Fitting a minibinder to a GPP34 family phosphoprotein

A surface that mixes positive charges, exposed backbone and nonpolar side chains poses a chemical problem: a partner must cover the greasy parts while compensating any polar groups it deprives of water. The GPP34 family phosphoprotein from Tetragenococcus koreensis presented such a site to a minibinder of 67 residues. The structures and the effects on binding were all computational predictions, not experimental measurements.

Target sequence: MLLTEKLQLLSINPQTNKPYVRTISYFPAVLSGALLGDLLVNQYVQLNGKKVVVINQQTDKSLLKDILVAMSEQEKTIKFWMQNLQKRSKDIEATIKHTFVQSGILTTKTSLFNKEKYELNEKKRTDYVLKIKAEIKFSLSKLEREEQLQPEEQEQLLLLGLIDSAKLLPILFPNNNEIKEAKKQIKKLKSSSLINKEIQSAINTIDTLNSSAGAFMMR

Starting binder sequence: MEKIKEITENEADLLYAEHDDQIKEAFDNLKSSSDDSDVLAFEFELDGQRYIVYFDKDDDVKLKIIQ

In silico complex, binder last:
Amino acid sequence: MLLTEKLQLLSINPQTNKPYVRTISYFPAVLSGALLGDLLVNQYVQLNGKKVVVINQQTDKSLLKDILVAMSEQEKTIKFWMQNLQKRSKDIEATIKHTFVQSGILTTKTSLFNKEKYELNEKKRTDYVLKIKAEIKFSLSKLEREEQLQPEEQEQLLLLGLIDSAKLLPILFPNNNEIKEAKKQIKKLKSSSLINKEIQSAINTIDTLNSSAGAFMMR
Amino acid sequence: MEKIKEITENEADLLYAEHDDQIKEAFDNLKSSSDDSDVLAFEFELDGQRYIVYFDKDDDVKLKIIQ
């Protein structure tokens, strides 16, 4: 699963099949950051200064294909693409939901009034959430021991930063002490020499967009 | 003085599931108002019941009922 897909999955409340209230004001910006994170981590793009440069357009993932075409036609800043992707957030979510229907994470049902609704497969969600939590904890333990992190492990730490920015840490860590520890480790990620500079730049860019000043500028 | 009762996060999620556009708008109004002034809470109404959306100490947005 992409970072964007993992974040979307965590945002869905299995009791309501709608997003958690705690994330709704933050989610478009964080979803955009997750998509840029996916492009960086999978080496479809790189940063040249502040500009996003396409280096590989070959993907079978429809979520990535259209944005890579757009990025290849014009070189723009991270800020420009973050704003562009936020405006497309409904289309991005729709694409992810379609992927979830194909994989059985979501099922479509017709309501009493012929409206199409999605229902989350609770077992699959639980299994994915437990796996995500375990992978993040493993990567955090390596970071704490100052061990070299594999690219996949750094990707999980970027996901942790995205989850915090989306106000979704309590969904992953129901204990307040775990939340406090996770936030402490996220602060370390922003300056750690163990993290790839492009991944660290992604973490810091997402943090800027969710600050009060950053949020105001993005309106 | 009106009494304010906290809604649980589960109650807020259930309310959002029924009134997603109106609650989203109230949250957006709070963010816009707090950026322009010292407003830390925004009052709105659903089906005759009054609500407050506000920032808690951790900058998380929360809902309360006005009774």

On the binder's first helix, Glu9 formed a salt bridge with target Arg22, Asp13 hydrogen-bonded to target Asn13, and Tyr16 lay on a nonpolar patch. The second helix paired Asp20 with target Lys18 and placed Phe27 against that same patch, while the fourth strand ran past target Arg22 and Tyr26. Each round made replacements in the best design so far.

Round 1 changed lysine 31 to leucine in the second helix and phenylalanine 55 to histidine in the third strand. The old residues grazed target Ser25 and Tyr26, respectively. The variant scored below the start. The binder shifted, His55 rested against target Tyr26, and binder Asp59 formed a salt bridge to target Lys167, gains that did not explain the decline.

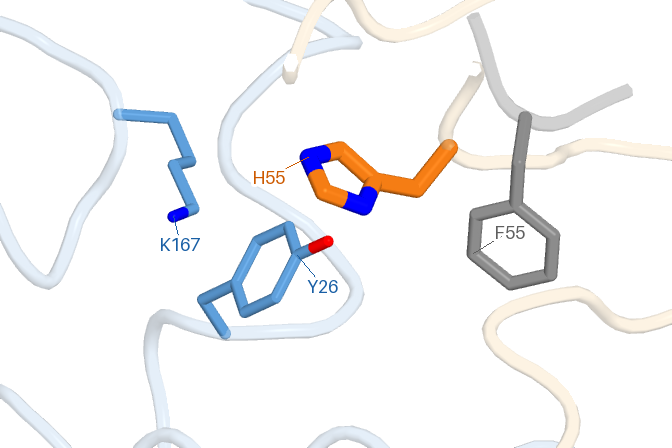
Phenylalanine 55 to histidine near target Tyr26 and Lys167, with the old side chain gray, the new one orange and target residues blue. Each close-up shows one of several predicted models, with close polar atoms joined by dashes; the text goes by what most predictions agree on, which may be fewer bonds.

Round 2 combined alanine 12 to leucine, tyrosine 16 to glutamate and phenylalanine 55 to threonine. Tyr16 had covered target Pro19, Val21 and Ile24, while the other two made only glancing contact. Predicted binding was far weaker, and the binder could not be placed reliably. Putting a charge on the nonpolar patch was a plausible cause, though it was not tested alone.

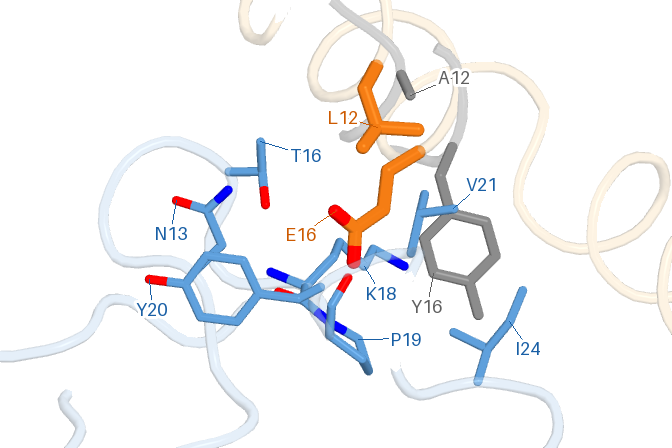
Tyrosine 16 to glutamate and alanine 12 to leucine, overlaid on the earlier pose near target Pro19, Val21 and Ile24.

Round 3 paired aspartate 13 to glycine with aspartate 58 to glutamine. Besides its bond to target Asn13, Asp13 had touched target Tyr20 and hydrogen-bonded to the Val21 backbone; Asp58, in a loop, just reached target Lys167. The pair ranked far worse, with no dependable bound arrangement. Losing the carboxylate at 13 may have removed an anchor, and glycine can also loosen a helix.

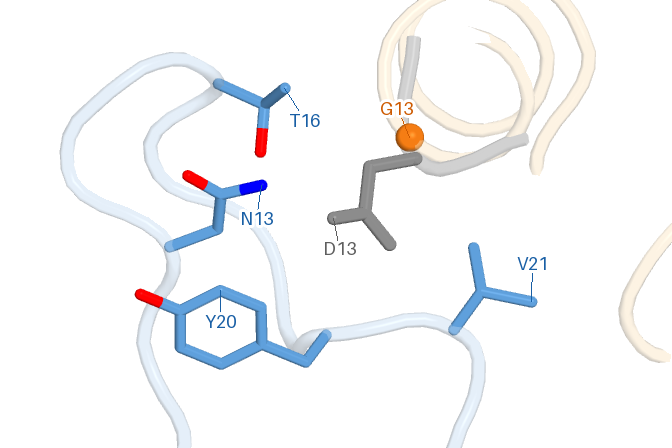
Aspartate 13 to glycine beside target Asn13, Tyr20 and Val21.

Round 4 changed only phenylalanine 27 to valine, removing a ring that lay against target Val21 and Ile24. Predicted affinity was higher, and this became the best design so far. Val27 met target Ile24 and Ser25, and the binder shifted, with its Lys31 now hydrogen-bonded to the Ser25 backbone. The smaller side chain probably let the second helix settle more comfortably.

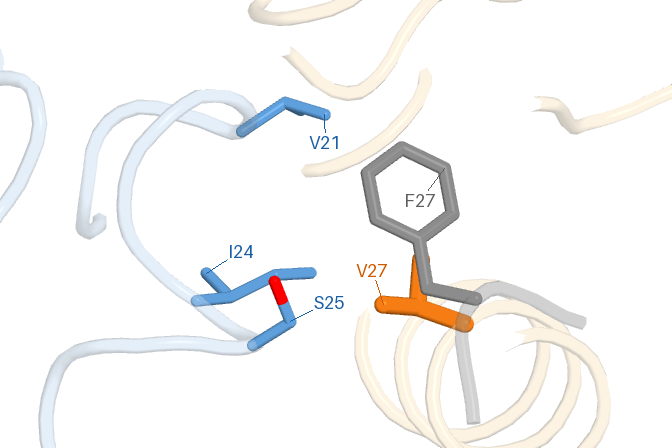
Phenylalanine 27 to valine beside target Val21, Ile24 and Ser25.

Round 5 introduced glutamate 9 to lysine, lysine 24 to glutamate and aspartate 58 to asparagine. Glu9 had paired with target Arg22, Lys24 had brushed target Ile24, and the Asp58 backbone had bonded to target Lys167. The variant scored far below the Val27 design. Its placement was uncertain, but turning a salt bridge into two facing positive charges was a likely contributor.

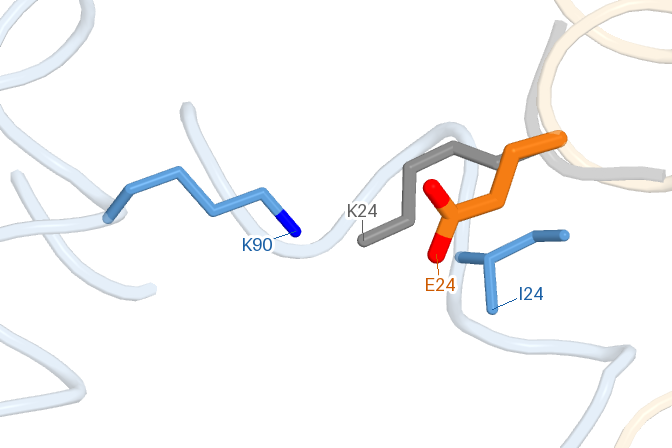
Lysine 24 to glutamate near target Ile24 and Lys90.

Round 6 took valine 27 to alanine, trimming the side chain that touched target Ile24 and Ser25. The ranking hardly moved, and valine stayed. Ala27 still reached Ile24; in a shifted pose, binder Lys31 lost its hydrogen bond while binder Ala12 and Val61 gained packing. These changes may have offset each other.

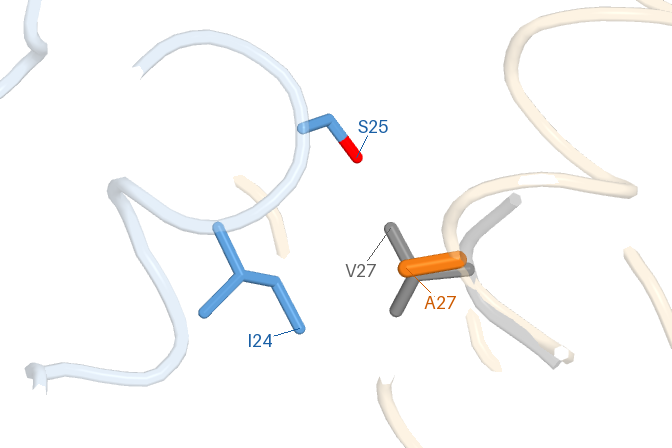
Valine 27 to alanine beside target Ile24 and Ser25.

Round 7 joined tyrosine 16 to arginine with aspartate 58 to phenylalanine. Tyr16 had spanned target Lys18, Pro19, Val21 and Ile24, and Asp58 had its backbone bond to target Lys167. Together the replacements were expected to hurt greatly, and no reliable complex emerged. Arginine, like glutamate earlier, was probably a poor substitute for a ring on this patch, although Phe58 could have contributed.

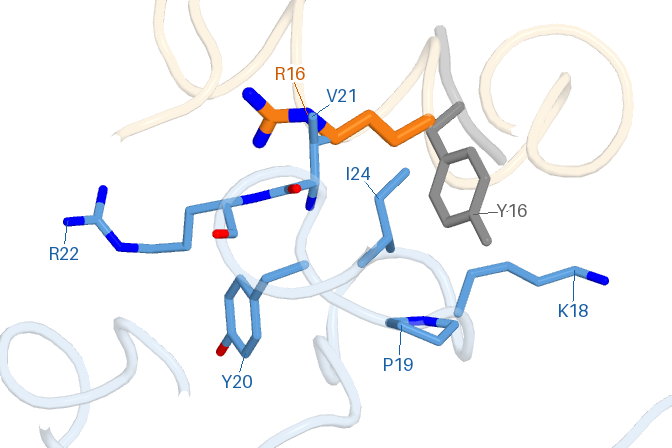
Tyrosine 16 to arginine, overlaid on the earlier pose near target Lys18, Pro19, Val21 and Ile24.

Round 8 changed aspartate 60 to tyrosine in the fourth strand, where the acid had paired with target Arg22. Predicted binding was about the same, so aspartate remained. Tyr60 lay against target Lys167 and Pro170, and the binder shifted, losing the backbone bond from its Asp58. New packing apparently made up for the lost polar contacts.

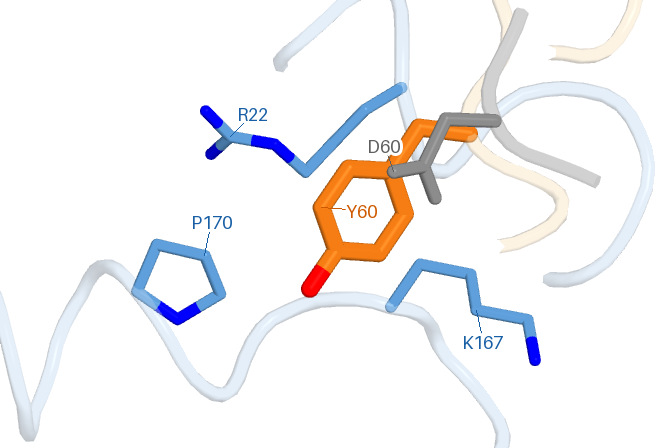
Aspartate 60 to tyrosine among target Arg22, Lys167 and Pro170.

Round 9 brought alanine 12 to isoleucine, aspartate 13 to glutamate and aspartate 35 to proline. Asp13 had engaged target Asn13, Tyr20 and Val21, while Ala12 and Asp35 skimmed target Val21 and Gly214, respectively. Predicted affinity was far lower, and the binder's position was unresolved. Glutamate kept the charge but may have been too long for the hydrogen bonds; extra bulk at 12 or proline in a helix could also have interfered.

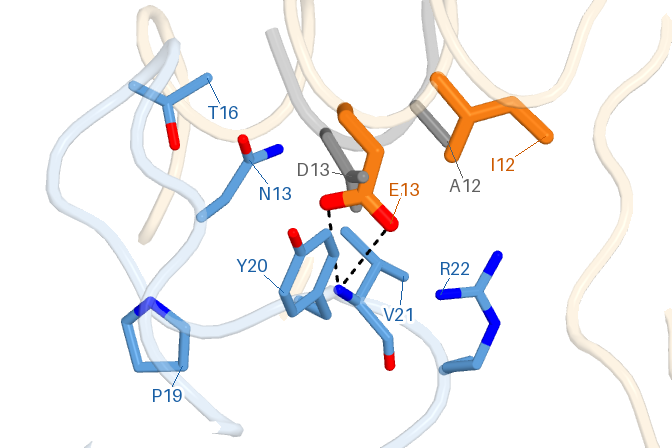
Aspartate 13 to glutamate and alanine 12 to isoleucine near target Asn13, Tyr20 and Val21.

Round 10 changed aspartate 28 to lysine, aspartate 35 to arginine and aspartate 59 to glycine. The first two, on the second helix, had little or no target contact, while the Asp59 backbone bonded to target Tyr26. The variant ranked better, and all three were carried forward. Gly59 preserved that bond, Arg35 grazed target Arg219, and binder Phe55 gained contact with target Ser25. Shedding acids may have eased repulsion within this acidic binder, but no single replacement could be credited.

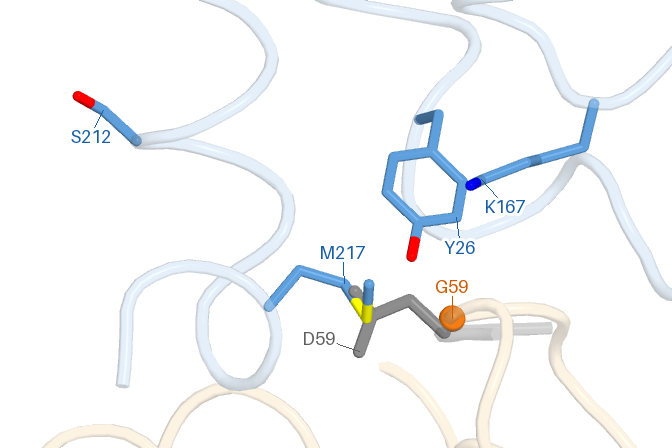
Aspartate 59 to glycine near target Tyr26, Lys167, Ser212 and Met217.

Round 11 tried isoleucine 7 to leucine in a loop and serine 32 to arginine in the second helix, neither position being in regular contact with the target. The pair scored above the best design so far and was kept. Neither new residue engaged the target, and although binder Phe55 gained packing against target Tyr26, the contacts gave no clear explanation.

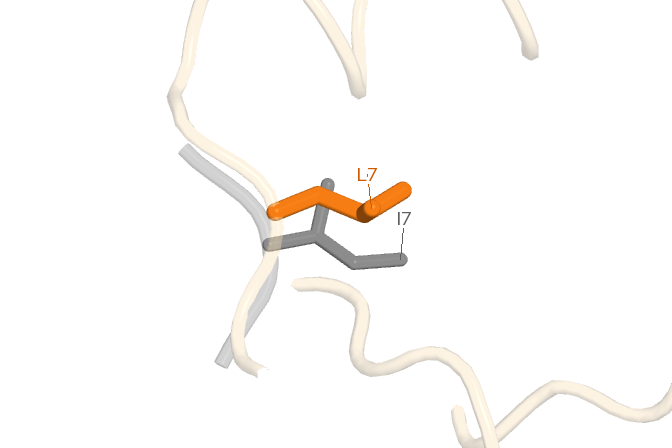
Isoleucine 7 to leucine, with no target residue near enough to draw.

Round 12 changed lysine 31 to histidine, at a position that by then had no persistent target contact. Predicted affinity was essentially unchanged, and lysine stayed. His31 hydrogen-bonded to target Ser25 and touched target Gly214, but binder Phe55 and Val61 lost packing, which suggested an even trade.

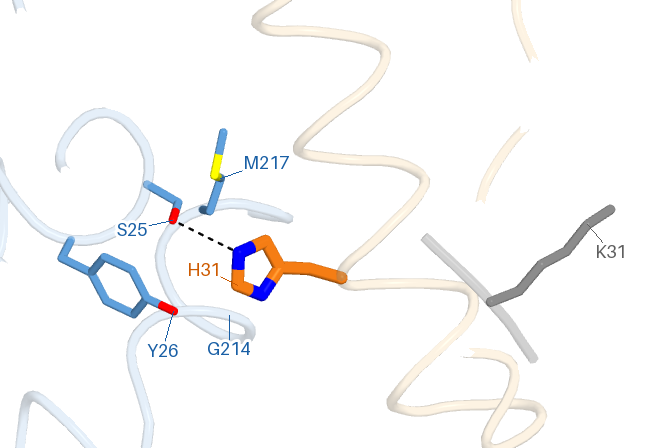
Lysine 31 to histidine near target Ser25 and Gly214, with the old binder overlaid on the new pose.

Round 13 combined valine 27 to tyrosine, lysine 31 to histidine and, in a loop, aspartate 47 to glutamate. Of the old residues, only Val27 had consistently touched the target, at Ile24. This variant ranked far worse. Tyr27 reached target Ile24, Ser25 and Met217, but binder Asp13 lost its bond to target Asn13 and binder Tyr16 left Ile24. A large ring at 27 may have disturbed the first helix, in keeping with the earlier benefit of removing phenylalanine.

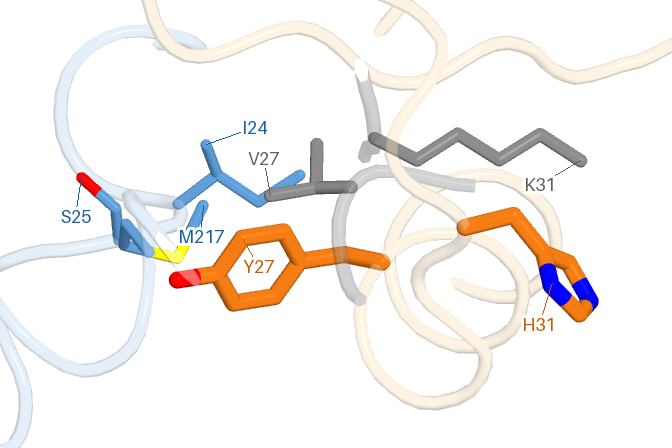
Valine 27 to tyrosine and lysine 31 to histidine near target Ile24, Ser25 and Met217.

Round 14 made two replacements, leucine 40 to tyrosine and phenylalanine 55 to tyrosine. Leu40, in a loop, had rested on target Met217 and Met218, and Phe55 on target Ser25, Tyr26 and Met217. The pair was expected to help and was retained. Tyr40 lay against target Phe216, while Tyr55 both touched and hydrogen-bonded to target Ser25. The aromatic pairing, the added hydrogen bond or both could have accounted for the gain.

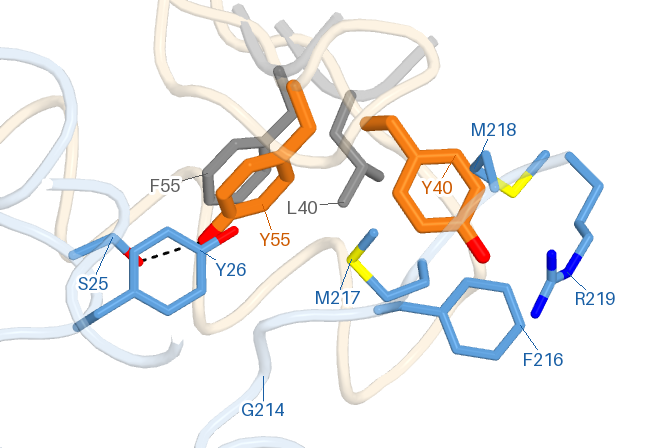
Phenylalanine 55 to tyrosine and leucine 40 to tyrosine near target Ser25, Tyr26, Phe216 and Met217.

Round 15 changed aspartate 13 to serine, arginine 35 to glutamate and aspartate 58 to serine. Asp13 had still engaged target Asn13, Tyr20 and Val21, Arg35 had no lasting contact, and the Asp58 backbone had bonded to target Lys167. Predicted binding was much weaker. Ser58 kept the backbone bond, but Ser13 held only Asn13, and binder Lys31 and Tyr55 each lost a contact with target Ser25. Serine was probably too short to do all of aspartate's work, though the charge reversal at 35 may also have mattered.

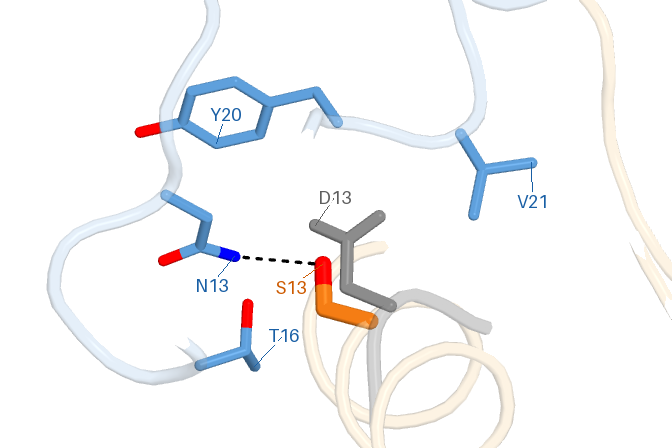
Aspartate 13 to serine beside target Asn13, Tyr20 and Val21.

The best design overall came from round 14 and ranked far better than the start. Its new residues were Leu7, Val27, Lys28, Arg32, Arg35, Tyr40, Tyr55 and Gly59.

Final binder sequence: MEKIKELTENEADLLYAEHDDQIKEAVKNLKRSSRDSDVYAFEFELDGQRYIVYYDKDGDVKLKIIQ

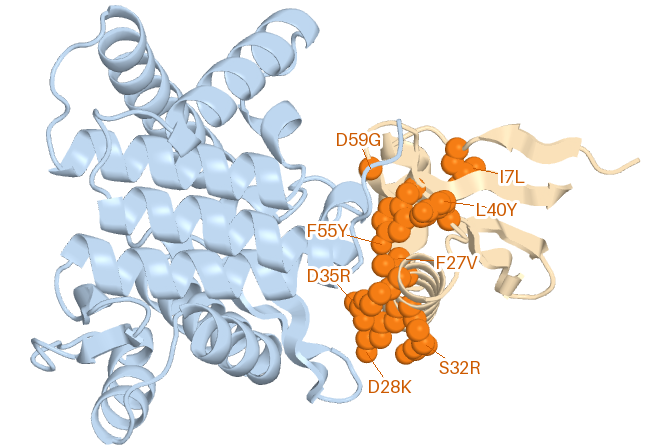
The final complex, with the target pale blue, the binder pale orange and side chains that differ from the start as orange spheres.

The predictions favored a binder that kept Asp13 bonded to target Asn13 and the Val21 backbone, Tyr16 over target Pro19, Val21 and Ile24, and acids at 9 and 20 facing target Arg22 and Lys18. Beside this core they favored a small nonpolar residue at 27 and, as a pair, tyrosines at 40 and 55 against target Phe216 and Ser25. Binder positions 58 and 59 bonded through their backbones, while 31 tolerated histidine and 60 tyrosine. The predictions argued against a positive charge at 9, a charged residue at 16, a longer or shorter residue at 13, and a bulky ring at 27, although only position 27 among these was varied on its own.